# Tuning an antibody Fv against a DUF2789 protein

The surface this antibody covers has two parts: a loop rich in glutamate, proline and valine, and an adjoining helix lined with charged side chains. The target is a DUF2789 domain-containing protein from Gammaproteobacteria.

Target sequence: MLGDIEYNINELFKQLGLECSDEAVDTFIKANQLPEEVKLVEAPFWTEQQRAFLKEEYKLDAVWTGPIDELNSRLHSDNMQN

Starting Fv: VH: EVQLEQSGAELMKPGASVKISCKATGYSITKSAMEWIKQRPGHSLEWIGEIFTYNGIIYYNEKVKGKVTFTADASSNTAYMQLSSLTSEDSAVYYCARRSFYGSYWGQGTTLTVSS VL: DIELTQSPATLSVTPGDSVSLSCRASQSVFDFLHWYQQKSHESPRLLIKYADELESGIPSRFSGSGSGTDFTLSINSVETEDFGVYFCQQTLSTTHTFGGGTKLDIK

The predicted pose of the binder on its target:
Amino acid sequence: MLGDIEYNINELFKQLGLECSDEAVDTFIKANQLPEEVKLVEAPFWTEQQRAFLKEEYKLDAVWTGPIDELNSRLHSDNMQN
Amino acid sequence: EVQLEQSGAELMKPGASVKISCKATGYSITKSAMEWIKQRPGHSLEWIGEIFTYNGIIYYNEKVKGKVTFTADASSNTAYMQLSSLTSEDSAVYYCARRSFYGSYWGQGTTLTVSS
Amino acid sequence: DIELTQSPATLSVTPGDSVSLSCRASQSVFDFLHWYQQKSHESPRLLIKYADELESGIPSRFSGSGSGTDFTLSINSVETEDFGVYFCQQTLSTTHTFGGGTKLDIK
């Protein structure tokens, strides 16, 4: 067990080296919407380390899977537009 | 079904410019990204760059910076690659390709021959 | 740029043989490594994505393994339609790169 650490989207942003307040998370998500065809890990705005972290933690079914699913869903929330 | 149809072969003189088209059918170019790849005879595949056609972000291989320009036209659902100041080193087959969550799709290739 | 070195450059086999093709990266690409097949006068075709994920429509005799710097494409019981050139590609970095290719020839 990893103890009582809460693994949420704000902590995910912190792990990615991004500003992690609720406002910063919302701003990032609004600014970086992805169309359905663009996979989360293939988005243009990740660094190599960020891209690797997202892929590896999701593949390992680690504690970050939930927050990564949330991020992926929210980054694709506008894919019905256009 | 998704298809990428490229413009036909080009025979060009050194110093000229050429624009290769890649028309998409079966999906909207404005919701995707497009890569361009070069292959000279007897050589490997060379990544030229990509355009995220949904938002206009472009990445060029540093080796082709200044020679290549990517554009896209939503109304015709077509991506373009322009090559300028042609030399014999530009003689190659050029591919457009779309990698998406749903699969990988390649154009049929456009042969460019630059000769004096 | 991340360099990909493929070996061997050419591999001659008889249909029915099983083979392994190697791709080595100059630095870790984690599992952001993909395999393509190119037959004469054709566009490349994706076989394996993310090191070991078989692309839809690709025969199960193809498989991929590895992570980090050392990757293998395996073909179990080569068929005559498998002859051609195989390329690896990394997509971890912004500048994507391809290996030099392995030509699979009939013996």

Numbering runs sequentially along each chain. The heavy chain covers the target loop from Pro35 to Pro44, while the light chain mainly faces the helix from Glu48 to Lys59. All structures and binding effects here are model predictions, and experiments might show something different.

## Round 1: heavy F52M and S100K, light Y50E

These three swaps are predicted to diminish binding sharply. In the starting design, heavy Phe52 rests against target Pro44, heavy Ser100 grazes target Glu37, and light Tyr50 hydrogen bonds to target Glu42 while lying against Lys55. The variant cannot be placed reliably. Losing two rings and putting an acid near Glu42 could both hurt, but their effects cannot be separated.

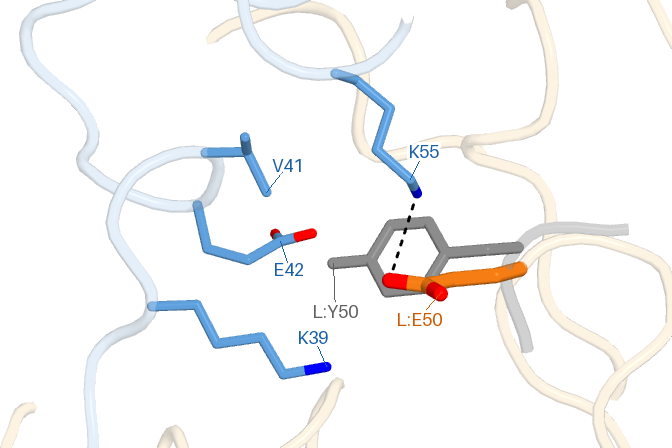
Light Y50E, with the old side chain gray, the new one orange, and target Lys39, Val41, Glu42 and Lys55 blue. Throughout, dashed lines are the polar contacts of just the one model drawn; a bond that most other predictions lack is treated as absent in the text.

## Round 2: light D31N

With D31N alone, predicted affinity is far lower. Light Asp31, in CDR-L1, forms salt bridges with target Lys55 and Lys59. Asparagine is nearly the same shape but neutral, so although the variant has no dependable pose, the charge is probably what matters.

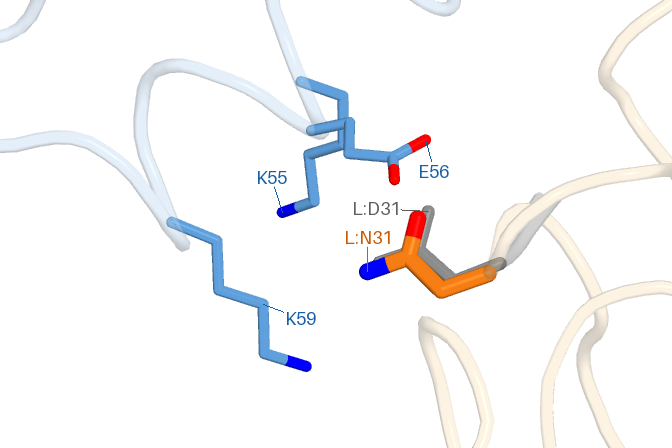
Light D31N beside target Lys55, Glu56 and Lys59.

## Round 3: heavy K31D and Y59I, light D52E

This combination scores far below the starting design. Heavy Lys31 only brushes target Pro35 and Glu37, heavy Tyr59 lies against target Pro44 and hydrogen bonds to its backbone, and light Asp52 pairs with target Lys59. No clear binding mode emerges afterward. An added acid near the acidic loop is one suspect, alongside the lost ring and the lengthened salt-bridge partner.

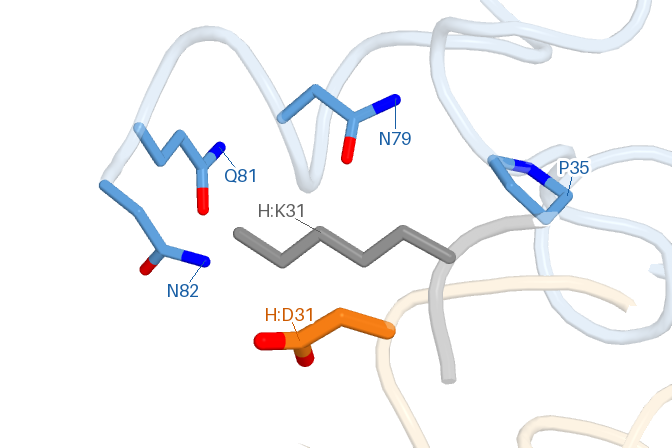
Heavy K31D with target Pro35, Asn79, Gln81 and Asn82.

## Round 4: heavy F52L, light F32W and L92Y

The variant is expected to be a much weaker binder. Light Phe32 nestles among target Val41, Arg51, Ala52 and Lys55, and light Leu92 leans on target Glu48 while its backbone bonds to Arg51. Larger rings may crowd this patch, and heavy Leu52 gives up a ring at target Pro44, but the new complex is too uncertain to tell.

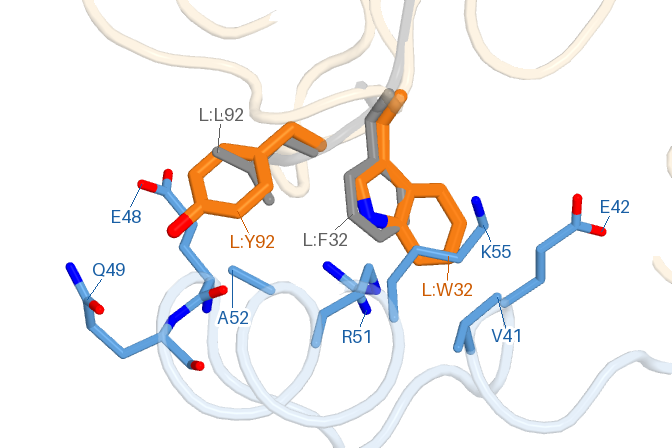
Light F32W and L92Y, laid onto the earlier pose, near target Val41, Glu48, Arg51, Ala52 and Lys55.

## Round 5: heavy F52Y

This CDR-H2 swap is predicted to boost binding, and it enters the working design. Heavy Phe52 contacts target Pro44 alone, whereas tyrosine also reaches Pro35 and Val38. Keeping the ring while adding a hydroxyl seems to cover more of the loop's nonpolar surface.

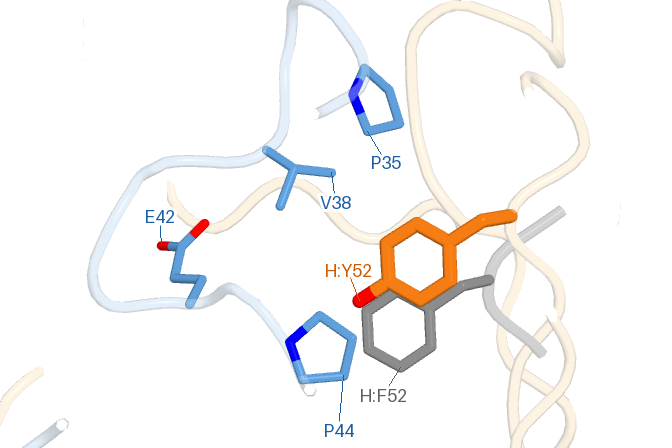
Heavy F52Y among target Pro35, Val38, Glu42 and Pro44.

## Round 6: heavy F101Q

Predicted affinity is essentially unchanged, so the swap is set aside. In the working design, heavy Phe101 in CDR-H3 has no persistent contact. Glutamine hydrogen bonds to the backbone of target Glu36, pairs backbone to backbone with Glu37, and lies along Glu37 and Lys39. Other polar contacts appear too, but heavy Lys31 loses its hold on target Glu36 and Glu37, which may cancel the gains.

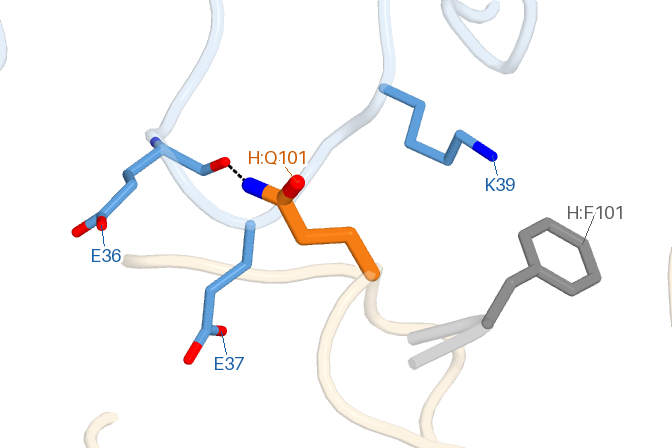
Heavy F101Q near target Glu36, Glu37 and Lys39, with the old binder laid onto the new pose.

## Round 7: heavy A33I

A33I scores about level with the working design and is not kept. In CDR-H1, alanine hardly reaches target Val38, while isoleucine settles against it. Heavy Tyr52 meanwhile trades its contacts with target Pro35 and Val38 for a bond to the Glu42 backbone. With other contacts also shifting, this looks like a redistribution.

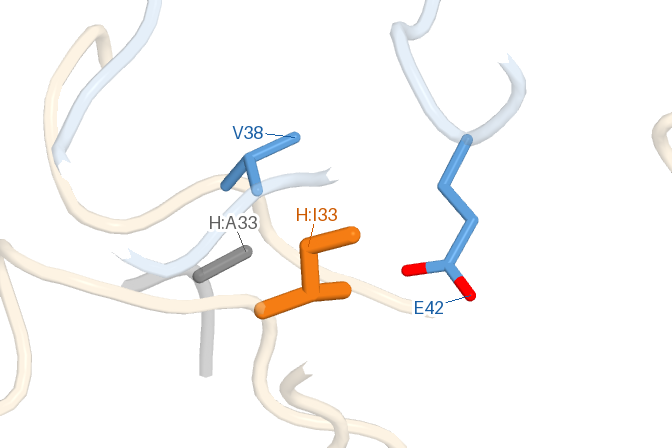
Heavy A33I next to target Val38 and Glu42.

## Round 8: heavy R99D and F101E, light F30L

Predicted affinity decreases with these swaps. Heavy Arg99 hydrogen bonds to the backbone of target Glu42, but aspartate finds no lasting partner. Heavy Glu101, replacing an unengaged phenylalanine, only skims target Glu37 and Lys39. Light Leu30 keeps the contact with target Ala52 and adds Glu56, and heavy Tyr54 picks up target Gln33 and Leu34. A more negative CDR-H3 facing an acidic loop plausibly outweighs those additions.

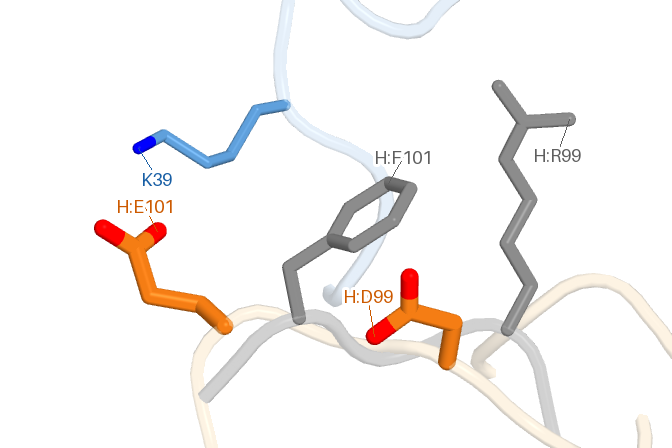
Heavy F101E and R99D with target Lys39, the old binder laid onto the new pose.

## Round 9: heavy F101Y and Y102F, light L92M

Together these are predicted to diminish binding greatly. Neither heavy ring holds the target consistently in the working design, whereas light Leu92, in CDR-L3, engages target Glu48 and Arg51. Flexible methionine may fit less well there, but the variant has no trustworthy pose, and the contacts do not explain so large a loss.

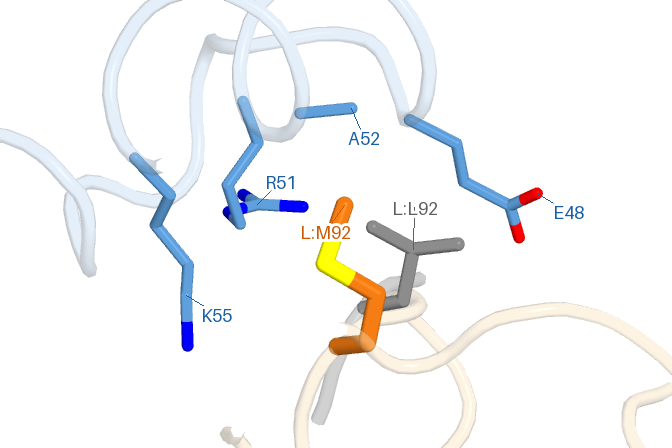
Light L92M facing target Glu48, Arg51, Ala52 and Lys55.

## Round 10: heavy Y54D, light Q27Y and L92W

This set scores far below the working design. Heavy Tyr54 sits at the fringe, near target Gln33, Pro35 and Asp78, and light Gln27 hydrogen bonds to target Glu48, which light Leu92 also touches. The new contacts cannot be assigned. Two bulky rings might crowd Glu48, and an aspartate might be unwelcome near Asp78.

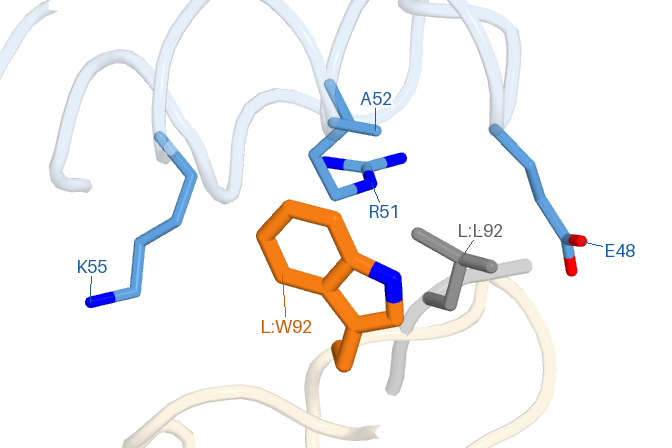
Light L92W alongside target Glu48, Arg51, Ala52 and Lys55.

## Round 11: heavy S32Q and Y102N, light F32S

Predicted affinity is much lower here. Beforehand, heavy Ser32 has only glancing contact with the target loop and heavy Tyr102 has none that persists, while light Phe32 lies against target Arg51 and Lys55. Serine cannot cover those long side chains as a ring does. That is a likely cost, though the swap is not isolated and the variant's placement is unresolved.

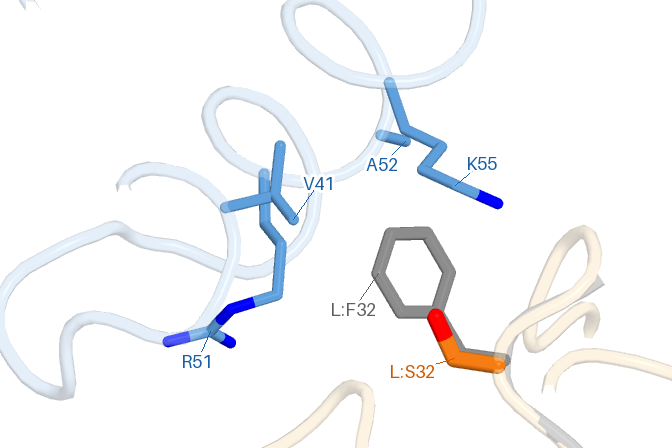
Light F32S, laid onto the earlier pose, with target Val41, Arg51, Ala52 and Lys55.

## Round 12: heavy A33I, Y59F and F101Q

This variant is expected to be a stronger binder, and all three swaps join the working design. Heavy Ile33 closes the gap to target Val38, heavy Phe59 keeps a ring on target Pro44, and heavy Gln101 again bonds to the backbone of target Glu36 and Glu37. Heavy Tyr52 leaves target Pro35 for Glu42 and Ala43, heavy Ile57 meets Pro44, and heavy Lys31 loses its bonds to the loop.

A33I and F101Q are each neutral alone, so the benefit may come from Y59F or from the combination.

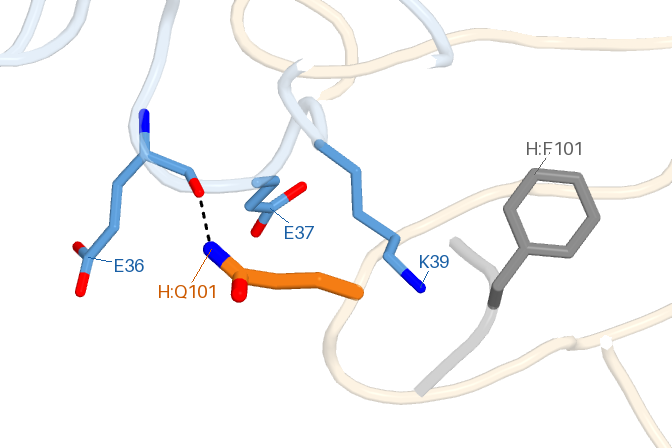
Heavy F101Q by target Glu36, Glu37 and Lys39, with the old binder laid onto the new pose.

## Round 13: heavy I57P and S100F, light D52S

Predicted affinity decreases steeply. Heavy Ile57 rests on target Pro44, while heavy Ser100 and light Asp52 lightly touch target Glu37 and Lys59, respectively. None of their replacements keeps a stable contact, and heavy Gln101 loses its bond to target Glu36. Proline or the bulky phenylalanine may distort the binding loops, and serine removes a charge near the lysine.

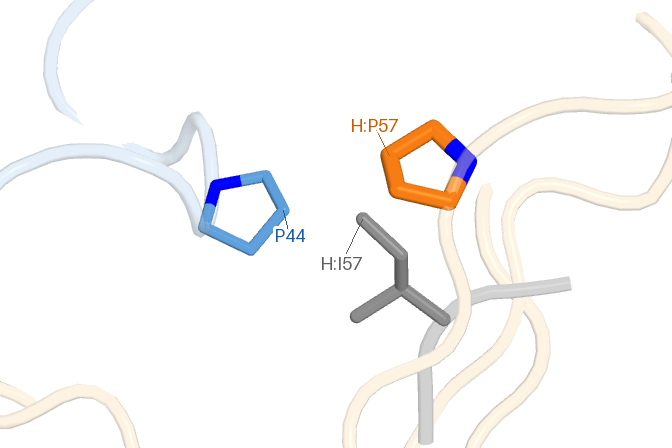
Heavy I57P opposite target Pro44.

## Round 14: heavy S32G

Predicted affinity holds about steady, and the working design keeps serine. Heavy Ser32 sits against target Glu37, whereas glycine only grazes Glu37 and Val38. This small side chain apparently contributes little.

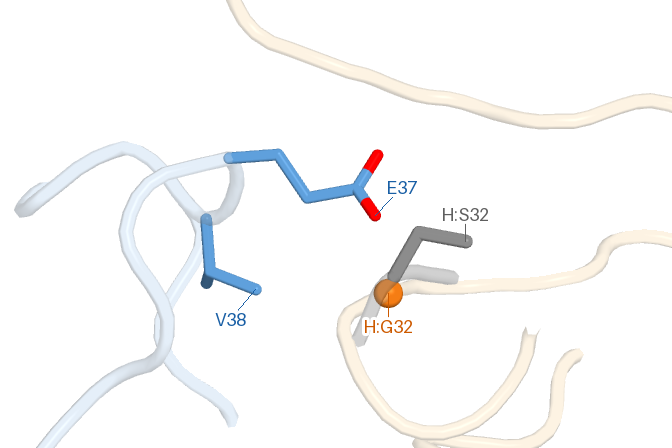
Heavy S32G near target Glu37 and Val38.

## Round 15: heavy T53P

Predicted affinity increases, and T53P is carried forward. Neither threonine nor proline at this CDR-H2 position makes sustained contact with the target. Elsewhere, heavy Lys31 regains its salt bridge to target Glu36 and its backbone bond to Glu37, and heavy Ser100 gains a hydrogen bond to Glu37. The effect looks indirect, perhaps because proline stiffens CDR-H2 and helps position the neighboring loops.

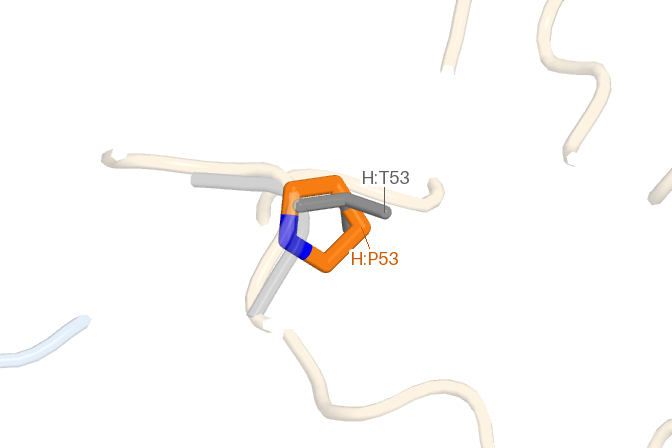
Heavy T53P, with no target residue close enough to be drawn.

## The final design

The best design carries heavy A33I, F52Y, T53P, Y59F and F101Q, with the light chain unchanged. Its predicted affinity is far higher than that of the start, and its interface is modelled with confidence.

Final Fv: VH: EVQLEQSGAELMKPGASVKISCKATGYSITKSIMEWIKQRPGHSLEWIGEIYPYNGIIFYNEKVKGKVTFTADASSNTAYMQLSSLTSEDSAVYYCARRSQYGSYWGQGTTLTVSS VL: DIELTQSPATLSVTPGDSVSLSCRASQSVFDFLHWYQQKSHESPRLLIKYADELESGIPSRFSGSGSGTDFTLSINSVETEDFGVYFCQQTLSTTHTFGGGTKLDIK

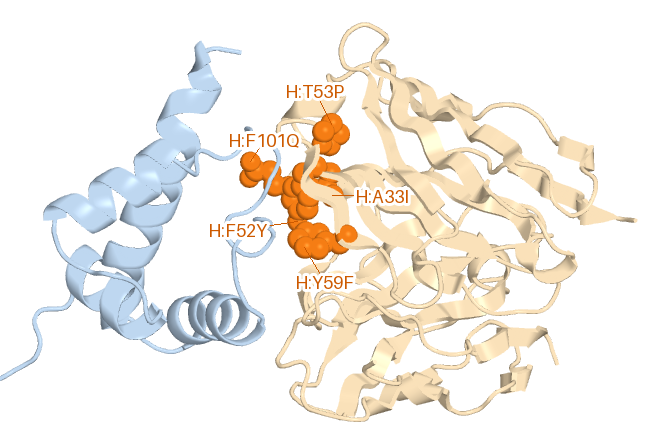
The whole final complex, with the target pale blue, the binder pale orange, and side chains that differ from the start as orange spheres.

## What this target wants

Along the helix, the predictions favor acids at light 31, 52 and 53 facing target Lys55 and Lys59, with the clearest evidence for light Asp31. Rings at light 30, 32 and 50 and leucine at light 92 supply the packing. Every variant that replaces light Phe32 or Leu92 scores far lower, though always with other swaps present.

On the loop, they favor nonpolar cover for target Val38 and Pro44, from heavy Ile33, Tyr52, Ile57 and Phe59, with heavy Pro53 as indirect support. Target Glu36, Glu37 and Glu42 are met by positive charge from heavy Lys31, Arg98 and Arg99, and by hydrogen bonds from heavy Ser100, Gln101 and Tyr102.

The predictions argue against neutralizing light Asp31 and, more tentatively, against adding acids opposite the acidic loop or markedly resizing the side chains at light 32 and 92.